# A nanobody at the tryptophan loop of an MmcQ/YjbR protein

A tryptophan sits in a loop of our target, an MmcQ/YjbR family DNA-binding protein from Helicobacter, and all three binding loops (CDRs) of the starting nanobody meet it. Every structure and outcome here is a computational prediction, with no experiment behind it.

Target sequence: MKIFKSQNAKNLCIYAKEKYGDELEFLWKKSKNAILRKKKSKKWYAAFCVIDKTQLGLQEEGLVEIVNLKLDPQDVLAFVDNQKCFKAYHMNKKHWISILLEGDTLSLQELCGFLDESYALA

Starting nanobody: QVQLVESGGGLVQPGGSLRLSCAASGFTLDDYLTTWVRQAPGKGPEWIADISYDGSPIRDDSTKGRFTISRDNAKNTLYLQMTSLKPEDTALYYCTASDHFGGGRGYGADYRGPGTQVTVSS

A model of the two together, with the target as the first chain:
Amino acid sequence: MKIFKSQNAKNLCIYAKEKYGDELEFLWKKSKNAILRKKKSKKWYAAFCVIDKTQLGLQEEGLVEIVNLKLDPQDVLAFVDNQKCFKAYHMNKKHWISILLEGDTLSLQELCGFLDESYALA
Amino acid sequence: QVQLVESGGGLVQPGGSLRLSCAASGFTLDDYLTTWVRQAPGKGPEWIADISYDGSPIRDDSTKGRFTISRDNAKNTLYLQMTSLKPEDTALYYCTASDHFGGGRGYGADYRGPGTQVTVSS
């Protein structure tokens, strides 16, 4: 069974299930990339994956879990700090932001708030 | 060579049925998220349905259950069964395949076919 290891990923999934009734969809055979989508419109509002830190522009190698979330373009520009929040991985960089789920990153409360905003914008 | 080739389109009367096929060569469809998308004249692309690597289909409610996506892994072919066709279903129908988030809902897919025209008219 494919699962994400970080506590933030697990807790975000619990939050999405409790609030929106949505569960992760693992749509690809060769990766554990997964998404959350709205029930009616089927639009994606969260994309979870494991990437090497260098793919975010960080100097250190090593795998890390991230989530991609939608924000207004002005908020994307405002929140990218290249420490916790990054230009989106594999998603439209104007409308999506990548957020670390491990290490020194946003609190769960902040992550849930971003998830809610992404859901509203999707 | 890697390609997707759609077939099965044509002119059909309202209430009719068509089965579209999308044959893949040079790669294995079940490694990918695969989708059907349509585009009517003067409109943007409209996602219809996707099917994950494990064969789990998802479709837009806008077709009200009239369209069913499926995949035959032995033939490396994706299908769209369309029934109760209406003039508003007239569009170019094409398939996509992606192993990454950027291909969600067909946007930014690794592979896209040229499409097959469906025209519903008396």

Residues are numbered sequentially along each chain, not by an antibody scheme. Each step makes replacements in the parent, the best binder so far.

## CDR1, CDR2 and the tryptophan loop

Q: The binder's Tyr53, in CDR2, lies against target Leu27, Trp28 and Lys29 and shares a backbone hydrogen bond with Leu27. Is p.Tyr53Val predicted to be affinity-enhancing, affinity-reducing or neutral?

A: Affinity-reducing, in the prediction. The variant finds no reliable binding position. Valine keeps the backbone groups, but is probably too short to cover the loop as the aromatic ring does.

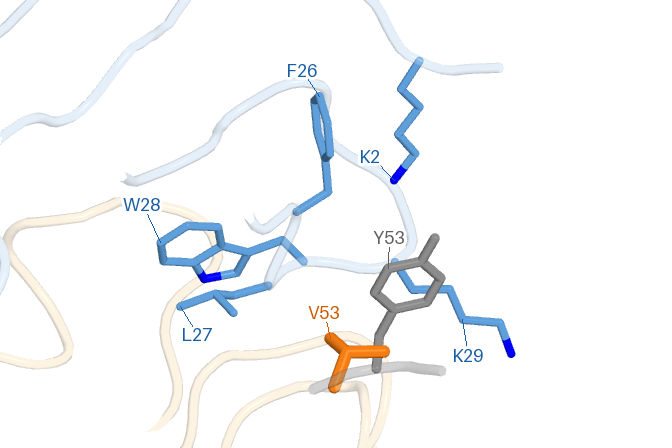
The p.Tyr53Val replacement beside target Leu27, Trp28 and Lys29, with the old side chain gray, the new one orange and target residues blue. Only one of the repeated predictions is pictured each time, with dashes for its possible hydrogen bonds; the discussion ignores those that don't recur across predictions.

Q: CDR1's Asp31 forms a salt bridge with target Lys30, while CDR3's Gly102 grazes target His90. Do p.Asp31Leu and p.Gly102Glu together weaken the modelled interaction?

A: Yes, the modelled interaction weakens, and no convincing complex forms. Leucine cannot keep the salt bridge and glutamate may crowd CDR3, so either could be responsible.

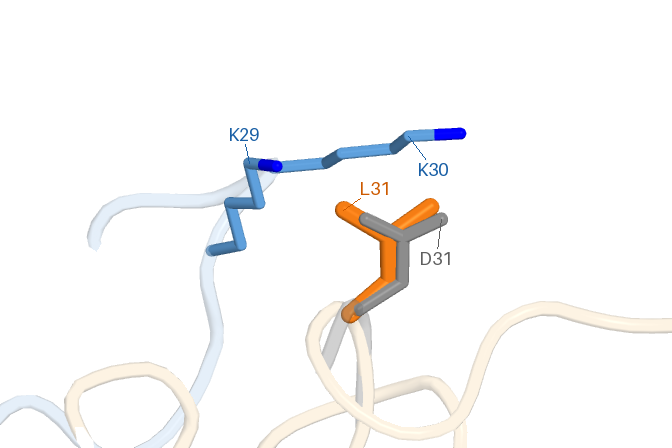
The p.Asp31Leu replacement, laid onto the parent's pose, near target Lys29 and Lys30.

## CDR3 and the surface around target Trp44

Q: In CDR3, Ser98 makes a backbone hydrogen bond to target Trp28. Binder Arg105 hydrogen-bonds to the backbone of target Ser41 and rests against Lys42 and Lys43. Is the variant with p.Ser98Thr and p.Arg105Gly predicted to bind more strongly?

A: No, it is predicted to bind more weakly, and its placement is uncertain. Losing arginine's contacts is a plausible cause, though threonine's extra methyl group could also matter.

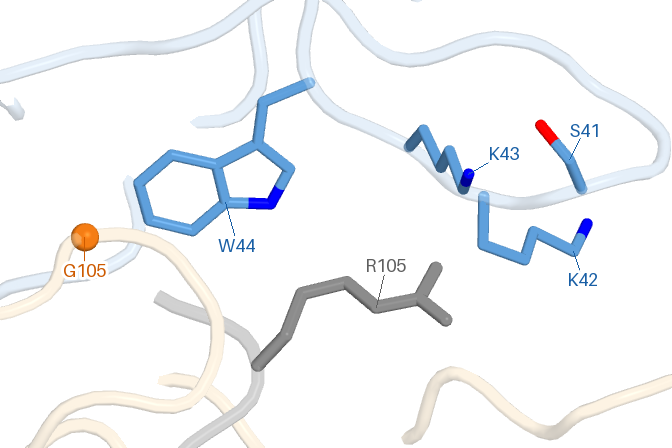
The p.Arg105Gly replacement on the parent's pose, with target Ser41, Lys42, Lys43 and Trp44.

Q: Could you tell me whether p.Arg105Lys alone, changing that same contact with target Ser41, Lys42 and Lys43, is expected to make a weaker binder?

A: Yes, a weaker binder is expected, again without a dependable pose. Lysine keeps the positive charge, which suggests that arginine contributes through its reach or hydrogen-bonding geometry.

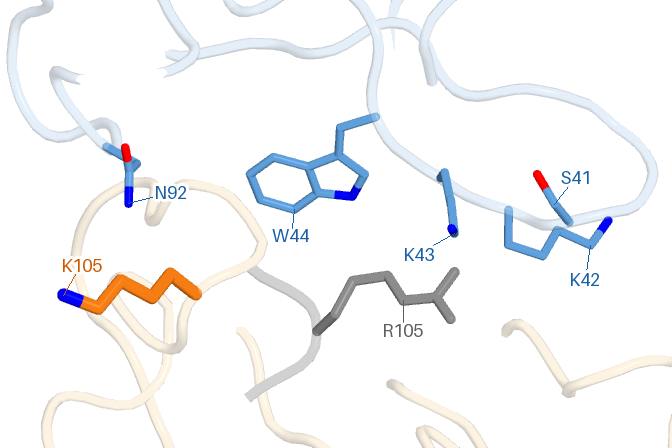
The p.Arg105Lys replacement on the parent's pose, with target Ser41 through Trp44 and Asn92.

Q: CDR1's Leu33 nestles against target Leu27, Trp28 and Trp44. How would you categorise the computed effect of p.Leu33Val on affinity?

A: It is computed to be affinity-reducing, and the binder cannot be placed with confidence. Valine is also hydrophobic, but being shorter it may leave this patch underfilled.

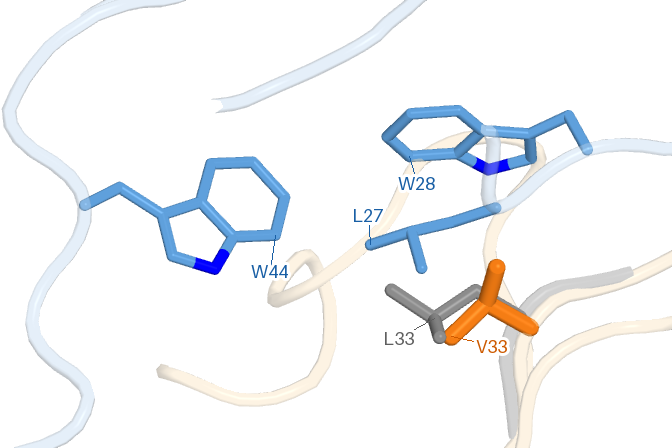
The p.Leu33Val replacement on the parent's pose, facing target Leu27, Trp28 and Trp44.

Q: CDR3's Gly104 only brushes target Trp44. Does p.Gly104Met weaken the predicted interaction?

A: Yes, the predicted interaction weakens, so the starting design is still the parent. No trustworthy pose shows why, but the loop may need glycine's flexibility or small size.

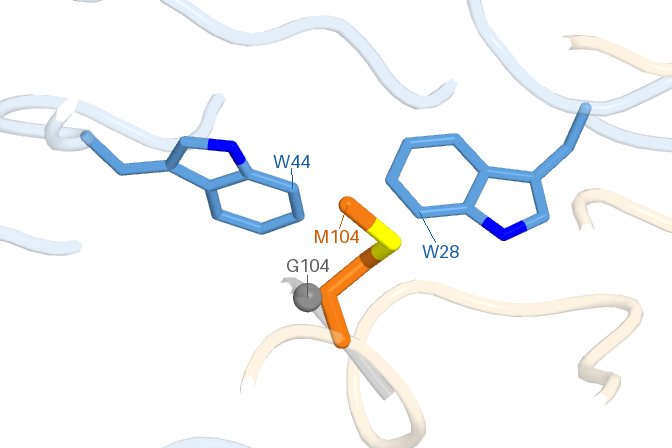
The p.Gly104Met replacement near target Trp28 and Trp44.

## Along the CDR3 loop

Q: Binder Gly103 has no lasting contact with the target, while Arg105 lies along target Ser41, Lys42 and Lys43. Is the variant with p.Gly103Asp and p.Arg105Glu predicted to bind more strongly?

A: Yes, stronger binding is predicted, and both replacements enter the parent. Glu105 forms a salt bridge with target Lys70, and Asp103 lightly meets target His90, Met91, Asn92 and Trp96. The binder's framework residue Asp61 also settles against target Lys40. Acidic side chains plausibly suit this lysine-rich surface, though this step cannot divide the credit between them.

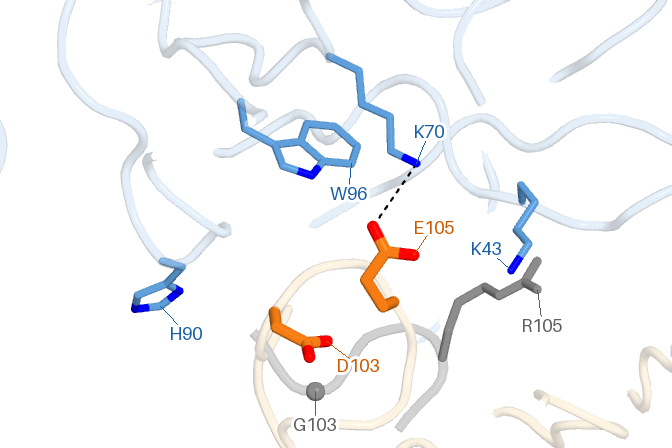
The p.Arg105Glu and p.Gly103Asp replacements, with the old binder laid onto the new pose, among target Lys43, Lys70, His90 and Trp96.

Q: The binder's new Asp103 only skims target His90, Met91, Asn92 and Trp96. Might p.Asp103Met make a weaker binder in the model?

A: Yes, the modelled binder is weaker, so Asp103 stays. Methionine keeps only a faint contact with target Asn92, and binder Asp61 leaves target Lys40. Aspartate's charge or compactness may help seat the loop.

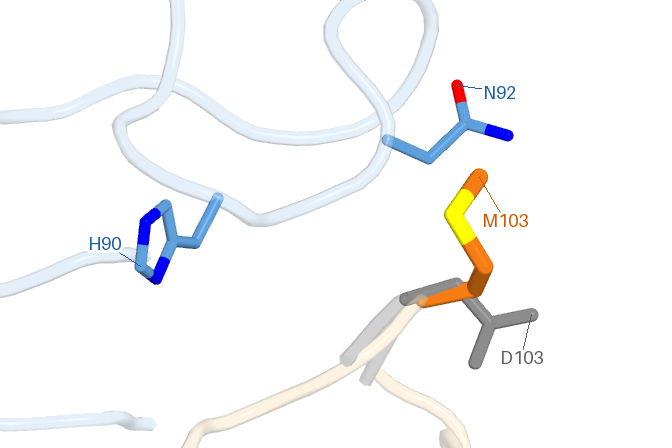
The p.Asp103Met replacement beside target His90 and Asn92.

Q: CDR3's Asp99 sits just within reach of target Trp28. Does p.Asp99Asn enhance predicted affinity, reduce it or leave it alone?

A: It enhances predicted affinity and joins the parent. Asn99 has the same glancing contact with target Trp28, so the contacts do not explain the gain. A neutral amide may simply be easier to accommodate here than a charge.

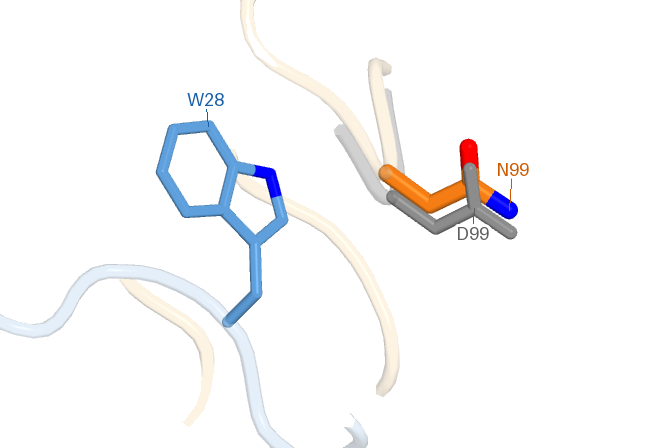
The p.Asp99Asn replacement next to target Trp28.

## Around target Leu27 and Arg37

Q: Binder Leu33 meets target Leu27, Trp28 and Trp44, and CDR3's Tyr107 grazes target Lys43. Do p.Leu33Phe and p.Tyr107Phe weaken the computed interaction?

A: Yes, the computed interaction is far weaker, and both are dropped. Phe33 touches the same residues as leucine, while Phe107 has no consistent target contact. The ring at 33 may fit poorly, or the hydroxyl at 107 may be missed.

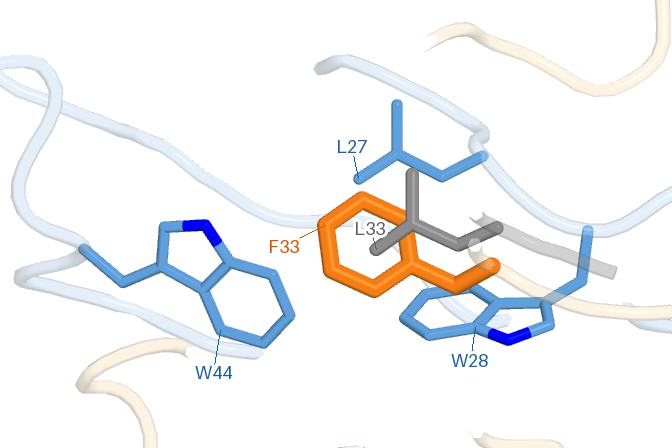
The p.Leu33Phe replacement against target Leu27, Trp28 and Trp44.

Q: CDR2's Ile58 leans on target Arg37 and Lys42. Is the p.Ile58Trp variant predicted to bind more strongly?

A: No, it is predicted to bind far more weakly. Tryptophan keeps the same neighbours, so the contacts offer no clear explanation. Its broad, rigid ring may sit awkwardly among these charged side chains.

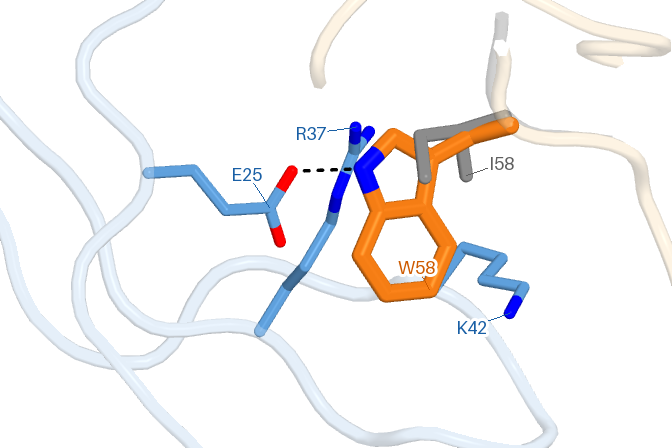
The p.Ile58Trp replacement with target Glu25, Arg37 and Lys42.

Q: CDR2's Ser52 rests on target Leu27, and CDR3's Gly102 brushes target His90 and Met91. I wonder, are p.Ser52Ile and p.Gly102Ala expected to make a weaker binder?

A: Yes, a much weaker one is expected. Ile52 still meets target Leu27, and Ala102 grazes target Trp44 and Met91. Binder Glu105 gains a salt bridge with target Lys43, but backbone hydrogen bonds disappear between binder Tyr53 and target Leu27, and between binder Asp103 and target Asn92, a pairing the parent has by now acquired. Extra bulk at either position may push the backbones apart.

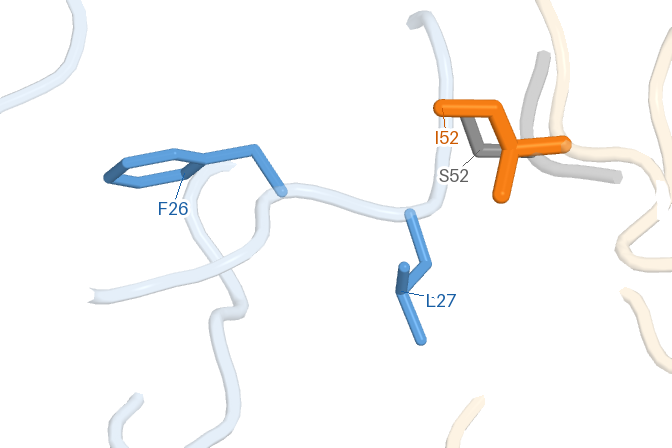
The p.Ser52Ile replacement beside target Phe26 and Leu27.

Q: The parent still has Leu33 against target Leu27, Trp28 and Trp44. Which predicted category fits p.Leu33Tyr: affinity-enhancing, affinity-reducing or neutral?

A: The prediction is affinity-reducing. Tyr33 keeps those partners, but binder Phe101 loses its contact with target His90. Together with the valine and phenylalanine variants, this suggests a space suited to leucine's size and shape.

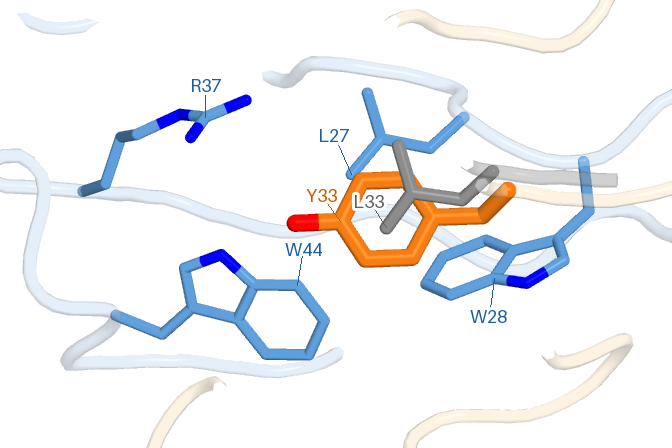
The p.Leu33Tyr replacement among target Leu27, Trp28, Arg37 and Trp44.

Q: Binder Ile58 remains against target Arg37 and Lys42. Does p.Ile58Arg weaken the modelled interaction?

A: No, the modelled interaction tightens, and Arg58 passes into the parent. It keeps both contacts and adds a salt bridge with target Glu25. Unlike tryptophan, arginine offers a flexible stem with a charged tip, and the new pairing seems to outweigh the nearby positive charge of target Arg37.

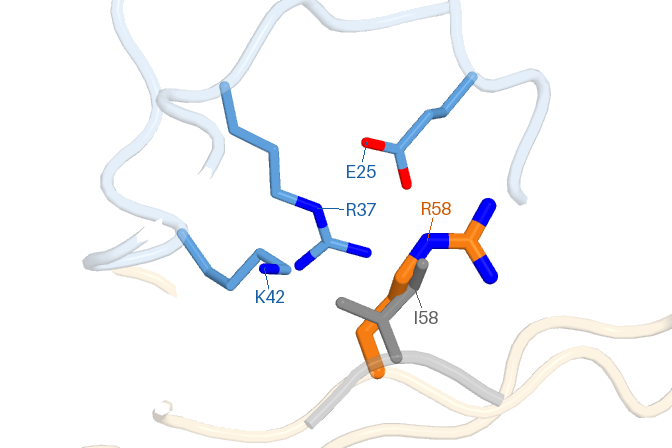
The p.Ile58Arg replacement with target Glu25, Arg37 and Lys42.

## CDR3 and target Lys70

Q: Binder Glu105 forms a salt bridge with target Lys70. Is the p.Glu105Ile variant predicted to bind more strongly?

A: No, far weaker binding is predicted, and Glu105 stays. Ile105 finds no stable partner. Binder Tyr107 now meets target Asn92, but binder Arg58 leaves target Lys42. The parent's backbone hydrogen bonds from Gly102 to target Met91 and from Asp103 to target Asn92 are also lost. The salt bridge probably helps hold the wider loop in place.

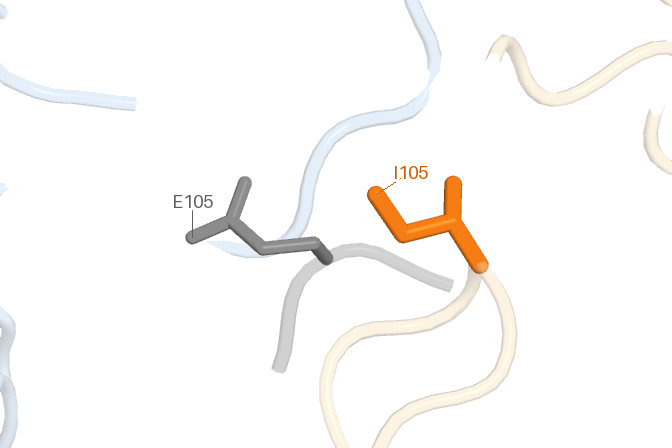
The p.Glu105Ile replacement, with the old binder laid onto the new pose and no target residue close enough to draw.

## The whole interface

The best design carries p.Ile58Arg, p.Asp99Asn, p.Gly103Asp and p.Arg105Glu. Its predicted interface is far better than the starting one, although confidence in it is only moderate.

Final nanobody: QVQLVESGGGLVQPGGSLRLSCAASGFTLDDYLTTWVRQAPGKGPEWIADISYDGSPRRDDSTKGRFTISRDNAKNTLYLQMTSLKPEDTALYYCTASNHFGDGEGYGADYRGPGTQVTVSS

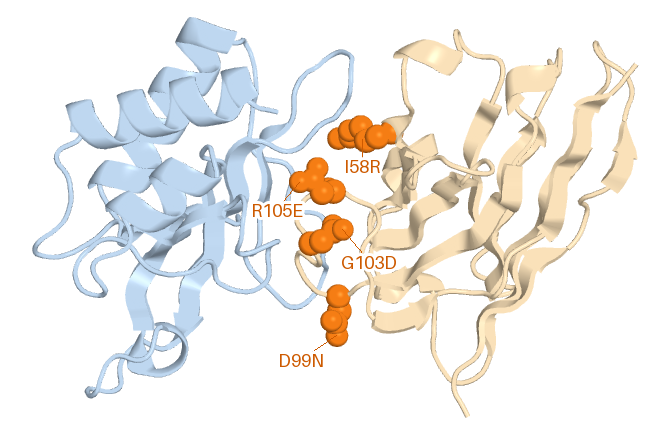
The final complex, with the target pale blue, the binder pale orange and side chains that differ from the start as orange spheres.

The predictions favor a closely fitted hydrophobic centre. Binder Leu33 covers target Leu27, Trp28 and Trp44, while binder Tyr53 lays its ring along the tryptophan loop. Binder Phe101, never replaced here, reaches a broad pocket that includes target Trp28, Ile35, Trp44 and Met91.

Around that centre, they favor charges with specific partners: binder Glu105 with target Lys70, and binder Arg58 with target Glu25, alongside the untested bridge from binder Asp50 to target Arg37. In CDR3 they prefer neutral Asn99 and small, acidic Asp103, with the backbone of binder residues 102 and 103 bonded to target Met91 and Asn92.

The predictions argue against shrinking binder residues 33 or 53, placing aromatic rings at 33 or 58, and putting large hydrophobic side chains at 103 through 105. Added bulk at 52 or 102 is also suspect, although those replacements were tried only in pairs.